How does a binder grip a surface where acidic side chains sit beside greasy ones, along a stretch of exposed backbone? Charges need water or a polar partner, hydrocarbon favors burial, and backbone needs well-aligned hydrogen bonds. This site on 4a-hydroxytetrahydrobiopterin dehydratase from Paramecium makes all three demands. Every structure and every change in binding described here is computed from a model, not measured.

The target sequence: MSIQNGNQLQYVSQLVQMSLNCLQILLFKLTFSMLHHFSKYRFTLNKVANLDSIKVFIKDLKDVASIVPSKLDETEVQLSLQIHALEKNWKINSKSLAKEYKFETFKQAFVFMNTVSHLADQMSHYPKWINVYNKLSVEITTQDVSGISVKDVLLAYLMESTYKDVKELNPEHVGEISKVSAPQLLQNWNANFTQYQEILKKNVHKL

The starting nanobody: QVQLQESGGGLVQAGGSLRLSCAASGNTDSIESLGWYRQAPGKEREFVAAIYTSGLTLYADSVKGRFTISRDNAKNTVYLQMNSLKPEDTAVYYCASIKRKYWGQGTQVTVSS

A model of the two together, with the target as the first chain:
Amino acid sequence: MSIQNGNQLQYVSQLVQMSLNCLQILLFKLTFSMLHHFSKYRFTLNKVANLDSIKVFIKDLKDVASIVPSKLDETEVQLSLQIHALEKNWKINSKSLAKEYKFETFKQAFVFMNTVSHLADQMSHYPKWINVYNKLSVEITTQDVSGISVKDVLLAYLMESTYKDVKELNPEHVGEISKVSAPQLLQNWNANFTQYQEILKKNVHKL
Amino acid sequence: QVQLQESGGGLVQAGGSLRLSCAASGNTDSIESLGWYRQAPGKEREFVAAIYTSGLTLYADSVKGRFTISRDNAKNTVYLQMNSLKPEDTAVYYCASIKRKYWGQGTQVTVSS
């Protein structure tokens, strides 16, 4: 976007100088405005349409282990976080996703970690994390690809959803947890790509 | 103000099944996350299973693989499907908010050997 703007502006300025009447100038300005709008919208649509690598439907967390991971580029990571509403909460490092969690108590943090540990075991994909009292530093990466894969985004999604739930808990009321299941979270994960694409199609249709 | 109403308890033979229901009524804050707890005579009340607003489900070790919690949001109802029941599952089962602000009256489950 930024690199192409300088060349387009210079080109447009030259065309404006060639026009001698008000109607031609108005048509040129409208055409330029429409081209700029379509360019930004078309770029977004092309990225969504070409991002099959981030569109992964998951029926059961146990199936995640069998997915051969692919390294996501920076644009794919950013779009995947946006699709799953993680972009405001998760930081993109060069090879990892990172977040700092804060809890009201240590017990709340432990319930969170315990719940996430069951999810991570099911998908055979694990965070790097450090807990100090009520704080938890998290880093997620896919070593096989020396970078970020869809498995990292899925784990971040599950962690973020778990965090929202855990803040509602009285941890004294949660005993030993031996099994965790996330069927609705996976349904929502699968639906997010469809819903995002439908929103984009709806906006294109208005154009 | 939330009211929780359990149903579905009863007498069943070991190895049998029961399905408990918990219907929630009142303000919307009460419907977000619900759990099942149980108390056998002379024992402390213990956690059985929970379903969170996100749909995440949690289970105690004692019911692992035998019990399934689910939710019907349209009916504001949470279910506990209990399979392969054992005499040790005999207790009063309570539906409660995860924060324990609201409790149901309880329903008796008795598993005969």

Numbering is sequential along each chain and follows no antibody scheme. Substitutions are always in the binder, which ends at residue 113, so higher numbers belong to the target.

## Methionine at 52

In the binder's CDR2 loop, Y52 rests against the target's D165 and L169. What does Y to M at position 52 do? It comes out far ahead in the prediction and becomes the working design. M52 keeps both partners, while the binder's F47 gains contact with V174. A flexible, nonpolar side chain probably fits beside L169 more easily than one carrying a hydroxyl.

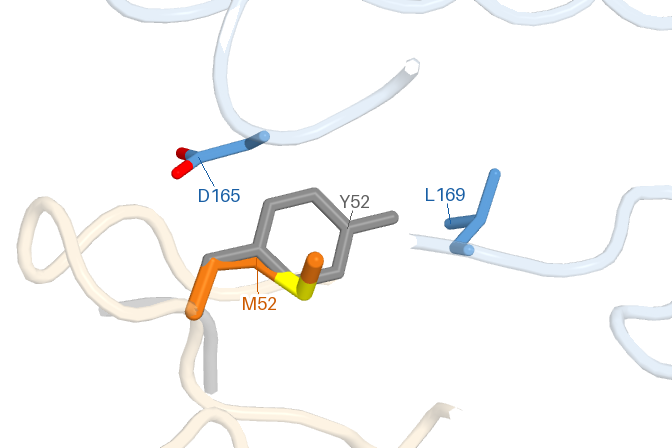
Y to M at position 52, with the old side chain gray, the new one orange, and target residues D165 and L169 blue. Only one of the repeated predictions is pictured each time, with dashes for its possible hydrogen bonds; the description keeps to bonds found in a majority of the models.

## Asparagines in CDR2

S54 hydrogen-bonds to D165, L56 touches L119, V180 and A182, and T57 pairs its backbone with S181. What follows from S to N at position 54, L to N at position 56 and T to N at position 57? The design falls far behind in the prediction, with no reliable pose. Losing leucine's hydrophobic contacts is a plausible cause, though the three effects cannot be separated.

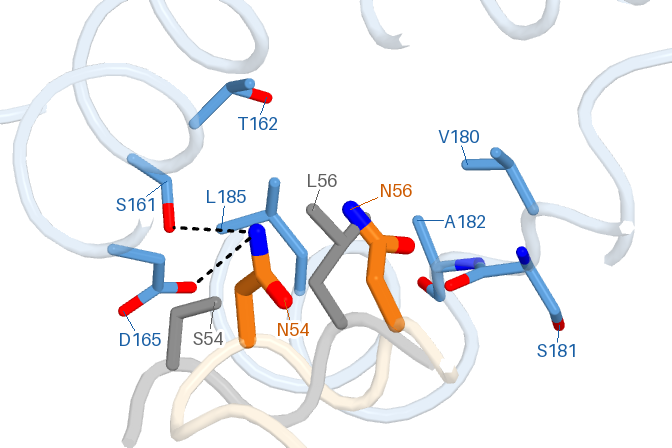
S to N at position 54 and L to N at position 56, near target residues including D165, V180 and L185.

## Phenylalanine at 59

Y59 lies against K179 and makes backbone hydrogen bonds with S178 and K179. Does removing its hydroxyl, Y to F at position 59, matter? The design comes out behind in the prediction. F59 keeps all those contacts, so they do not explain the loss.

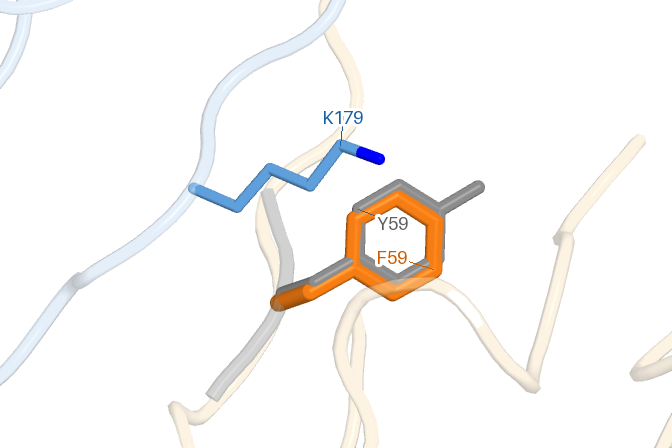
Y to F at position 59 beside target K179, with the old binder laid onto the new pose.

## Tyrosine at 55

G55 in CDR2 only grazes S181 and Q184. What happens with G to Y at position 55? The prediction puts it far behind and cannot place the binder with confidence. The loop may need glycine's backbone freedom, or may lack room for a ring.

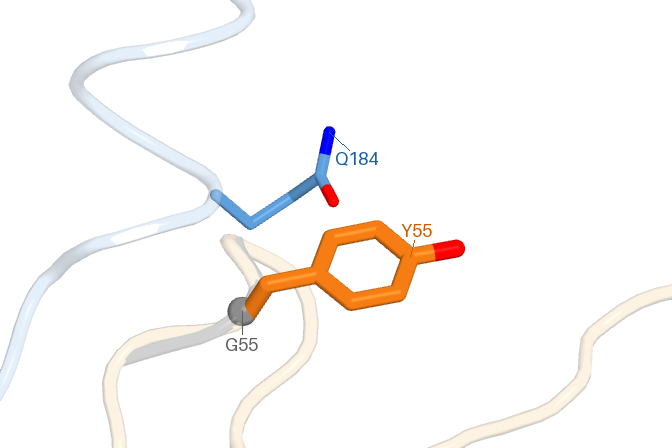
G to Y at position 55, near target Q184.

## Positions 52 and 100

M52 touches D165 and L169, while R100 in CDR3 leans on H173 and hydrogen-bonds to it. How do M to H at position 52 and R to Y at position 100 fare together? They land far behind in the prediction, without a dependable pose. A polar ring beside L169 or the loss of arginine's bond could be responsible.

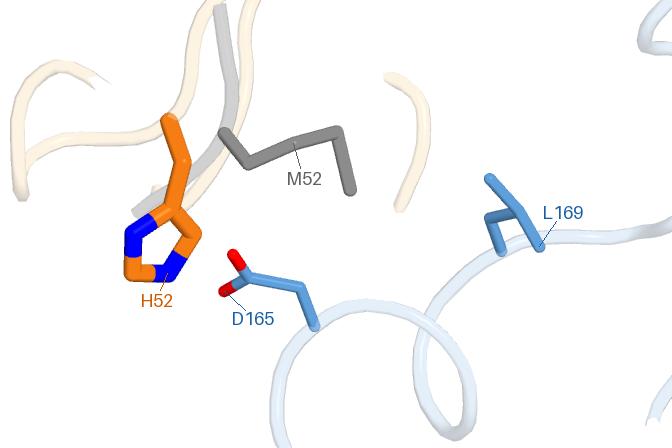
M to H at position 52 near target D165 and L169, with the variant laid onto the earlier pose.

## Tryptophan at 56

L56 sits among the target's nonpolar L119, V180 and A182. What about a larger hydrophobe, L to W at position 56? This comes out far behind in the prediction, and no convincing pose emerges. The space probably suits leucine's size and cannot take a rigid double ring.

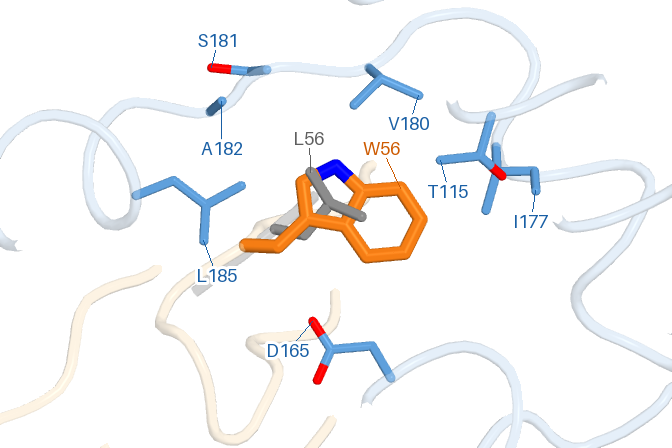
L to W at position 56, among target residues including V180, A182 and L185.

## Phenylalanine at 55

G55 makes only glancing contact with S181 and Q184. How does a ring without a hydroxyl fare, G to F at position 55? It too ends far behind in the prediction, its placement uncertain. Since both rings lose, bulk or backbone strain is a likelier cause than polarity.

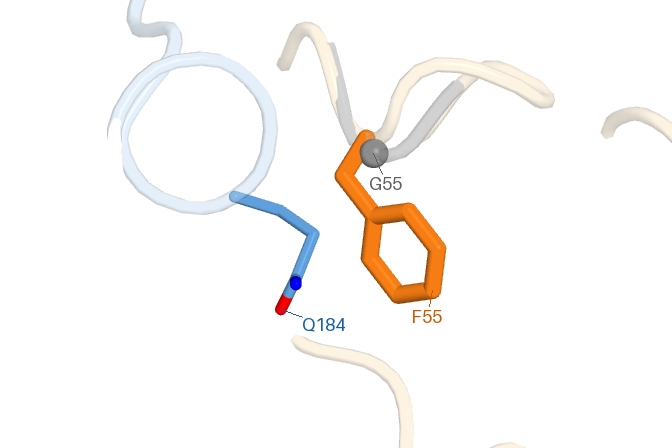
G to F at position 55, near target Q184.

## Phenylalanine at 52

M52 still lies across D165 and L169. Where does M to F at position 52 lead? It comes out ahead in the prediction and is carried forward. F52 contacts D165 but gives up steady contact with L169, while the framework's F47 gains a backbone hydrogen bond with H173. Phenylalanine may offer a firm packing surface without the cost of accommodating tyrosine's hydroxyl.

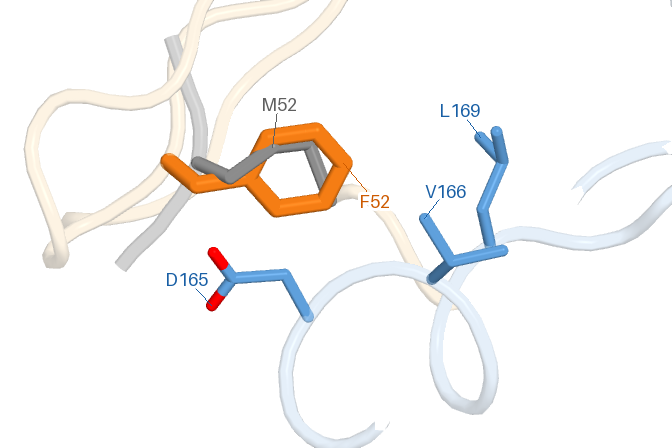
M to F at position 52, with target D165, V166 and L169.

## Across the three loops

I31 in CDR1 has no lasting target contact, T53 brushes D165, and I98 in CDR3 rests on E168 and L169. What comes of I to V at position 31, T to R at position 53 and I to L at position 98? The trio moves ahead in the prediction and joins the working design.

L98 keeps the same partners, and neither V31 nor R53 holds a steady contact. Elsewhere, the binder's S33 gains a hydrogen bond to E168, and F47 and F52 settle against L169. Closer packing around L169 may explain the gain, but no single substitution can claim it.

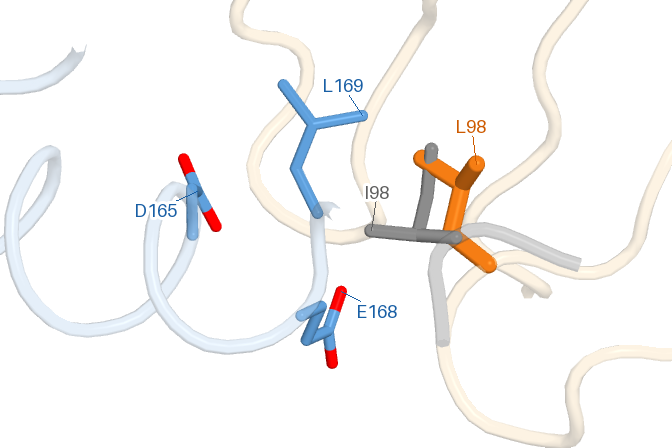
I to L at position 98, with target D165, E168 and L169.

## Positions 59 and 99

Y59 pairs with the backbone of S178 and K179, and K99 in CDR3 touches E168. What do Y to E at position 59 and K to R at position 99 bring? The pair comes out ahead in the prediction, and both are kept. E59 preserves the backbone bonds and the packing against K179, while R99 adds a salt bridge to E168. That bridge is a likely contributor, although it is not tested alone.

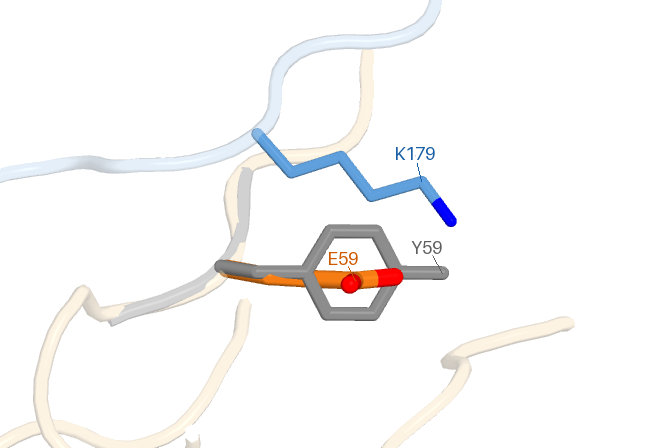
Y to E at position 59, beside target K179.

## Aspartate at 58

L58 in CDR2 nestles against T115, I177 and V180. How does this patch receive L to D at position 58? The design drops far behind in the prediction. D58 retains only I177, the pose shifts, and F47 loses its backbone bond to H173. Burying a short, charged side chain among largely nonpolar neighbors is probably costly.

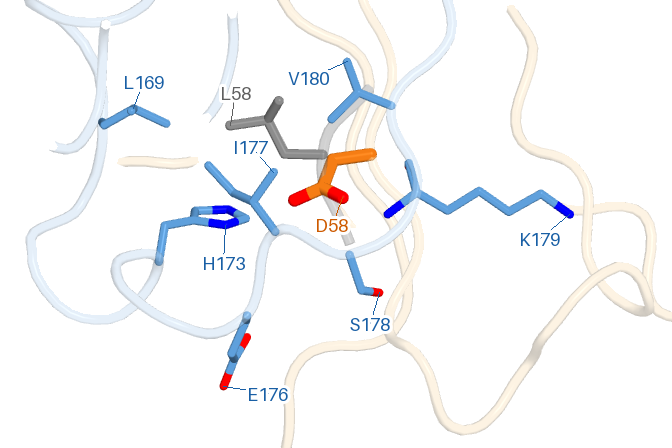
L to D at position 58, with target residues including I177 and V180.

## Positions 52, 53 and 59

In the working design, F52 now touches D165, E168 and L169, R53 forms a salt bridge with E168, and E59 pairs with S178 and K179. What results from F to L at position 52, R to Y at position 53 and E to Y at position 59? The prediction places this design behind. L52 keeps D165 and L169, and Y59 keeps the backbone pairing, but Y53 merely skims D165. Positions 33, 52 and 53 all lose contact with E168, which may account for the setback.

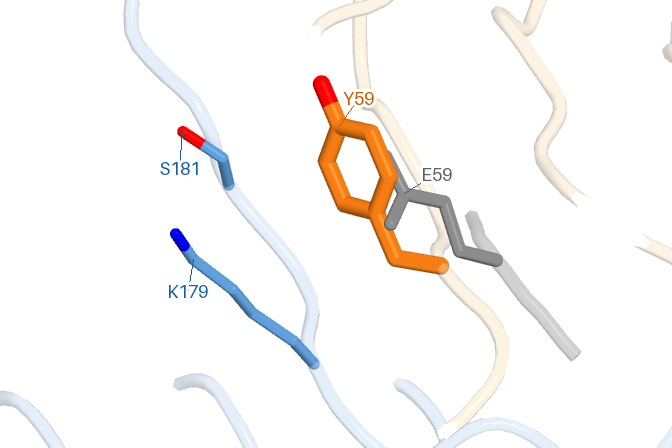
E to Y at position 59, with target K179 and S181.

## Tyrosine at 52

F52 covers D165, E168 and L169, in surroundings that have changed since the start. What does F to Y at position 52 do now? It comes out behind in the prediction. Y52 touches D165 and L169 but not E168, and the bond from S33 to E168 disappears. The only addition is a hydroxyl, which apparently fits poorly here.

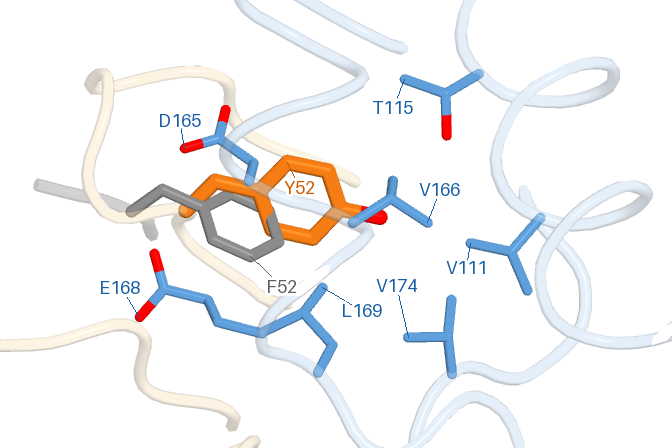
F to Y at position 52, among target residues including D165, E168 and L169.

## Tryptophan at 52

F52 meets those same three target residues through packing alone. What of F to W at position 52, whose ring can donate a hydrogen bond? The design finishes behind in the prediction. W52 bonds to E168 and the backbone of D165, yet S33 and L98 lose their contacts with E168. The larger ring seems to gain its bonds at its neighbors' expense.

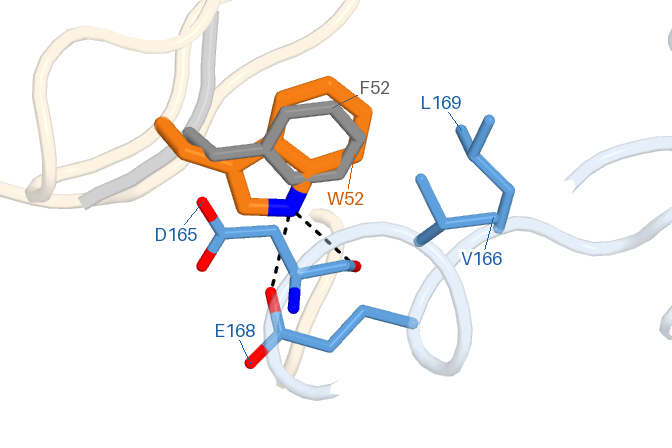
F to W at position 52, with target D165, V166, E168 and L169.

## Tyrosine at 33

S33 in CDR1 hydrogen-bonds to E168. What if the hydroxyl sits on a longer side chain, S to Y at position 33? In the prediction, this comes out far behind. Y33 presses against E168 without the hydrogen bond, and L98 loses contact with that glutamate. Serine's short reach probably positions the hydroxyl without crowding.

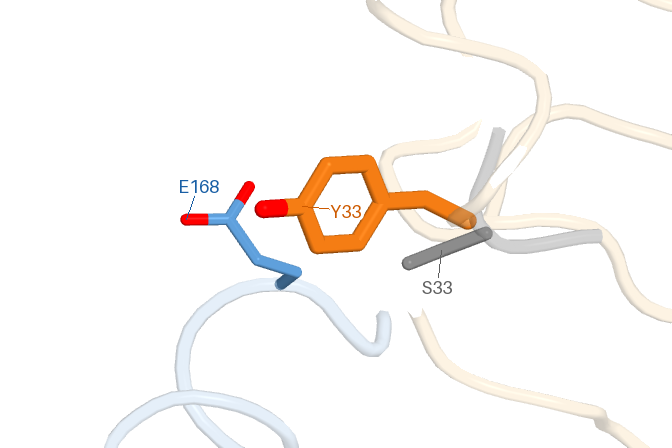
S to Y at position 33, beside target E168.

## Positions 52, 54 and 59

F52 lies on D165, E168 and L169, S54 bonds to D165, and E59 pairs with S178 and K179. What is the effect of F to N at position 52, S to N at position 54 and E to M at position 59? The combination falls far behind in the prediction. The binder adopts a different pose, in which neither asparagine holds a contact and M59 just brushes V180. Disturbing both ends of the CDR2 contact surface likely removes too much support.

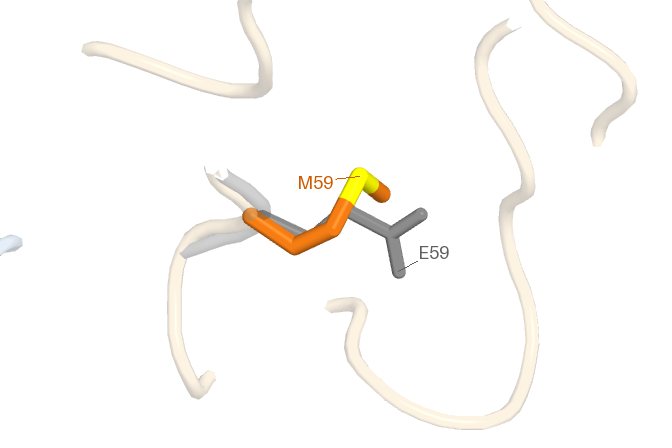
E to M at position 59, with the old binder laid onto the new pose and no target residue close enough to draw.

## What the target wants

The best design is the one completed by E59 and R99, which also carries V31, F52, R53 and L98. It comes out far ahead of the start in the prediction, with a confidently modelled interface.

Its sequence: QVQLQESGGGLVQAGGSLRLSCAASGNTDSVESLGWYRQAPGKEREFVAAIFRSGLTLEADSVKGRFTISRDNAKNTVYLQMNSLKPEDTAVYYCASLRRKYWGQGTQVTVSS

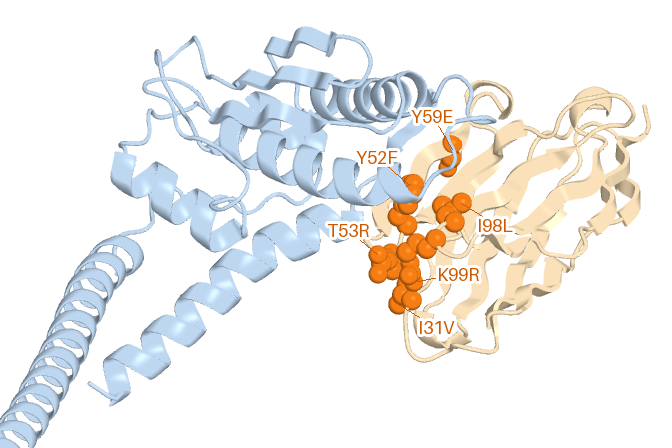
The final complex, with the target pale blue, the binder pale orange, and side chains that differ from the start as orange spheres.

The predictions favor nonpolar side chains of fitting size: phenylalanine at 52, joined by F47 and L98 around the target's L169, leucine at 56 near A182 and L185, and leucine at 58 against I177 and V180. For the target's acids, they favor small hydrogen-bond donors, S33 for E168 and S54 for D165. Arginines at 53 and 99 also reach E168, though each arrives alongside other substitutions. The binder's backbone at 57 and 59 pairs with the target strand from S178 to S181.

They disfavor rings in place of G55 or S33, tryptophan at 56, a negative charge at 58, and polar groups at 52, even one that adds hydrogen bonds.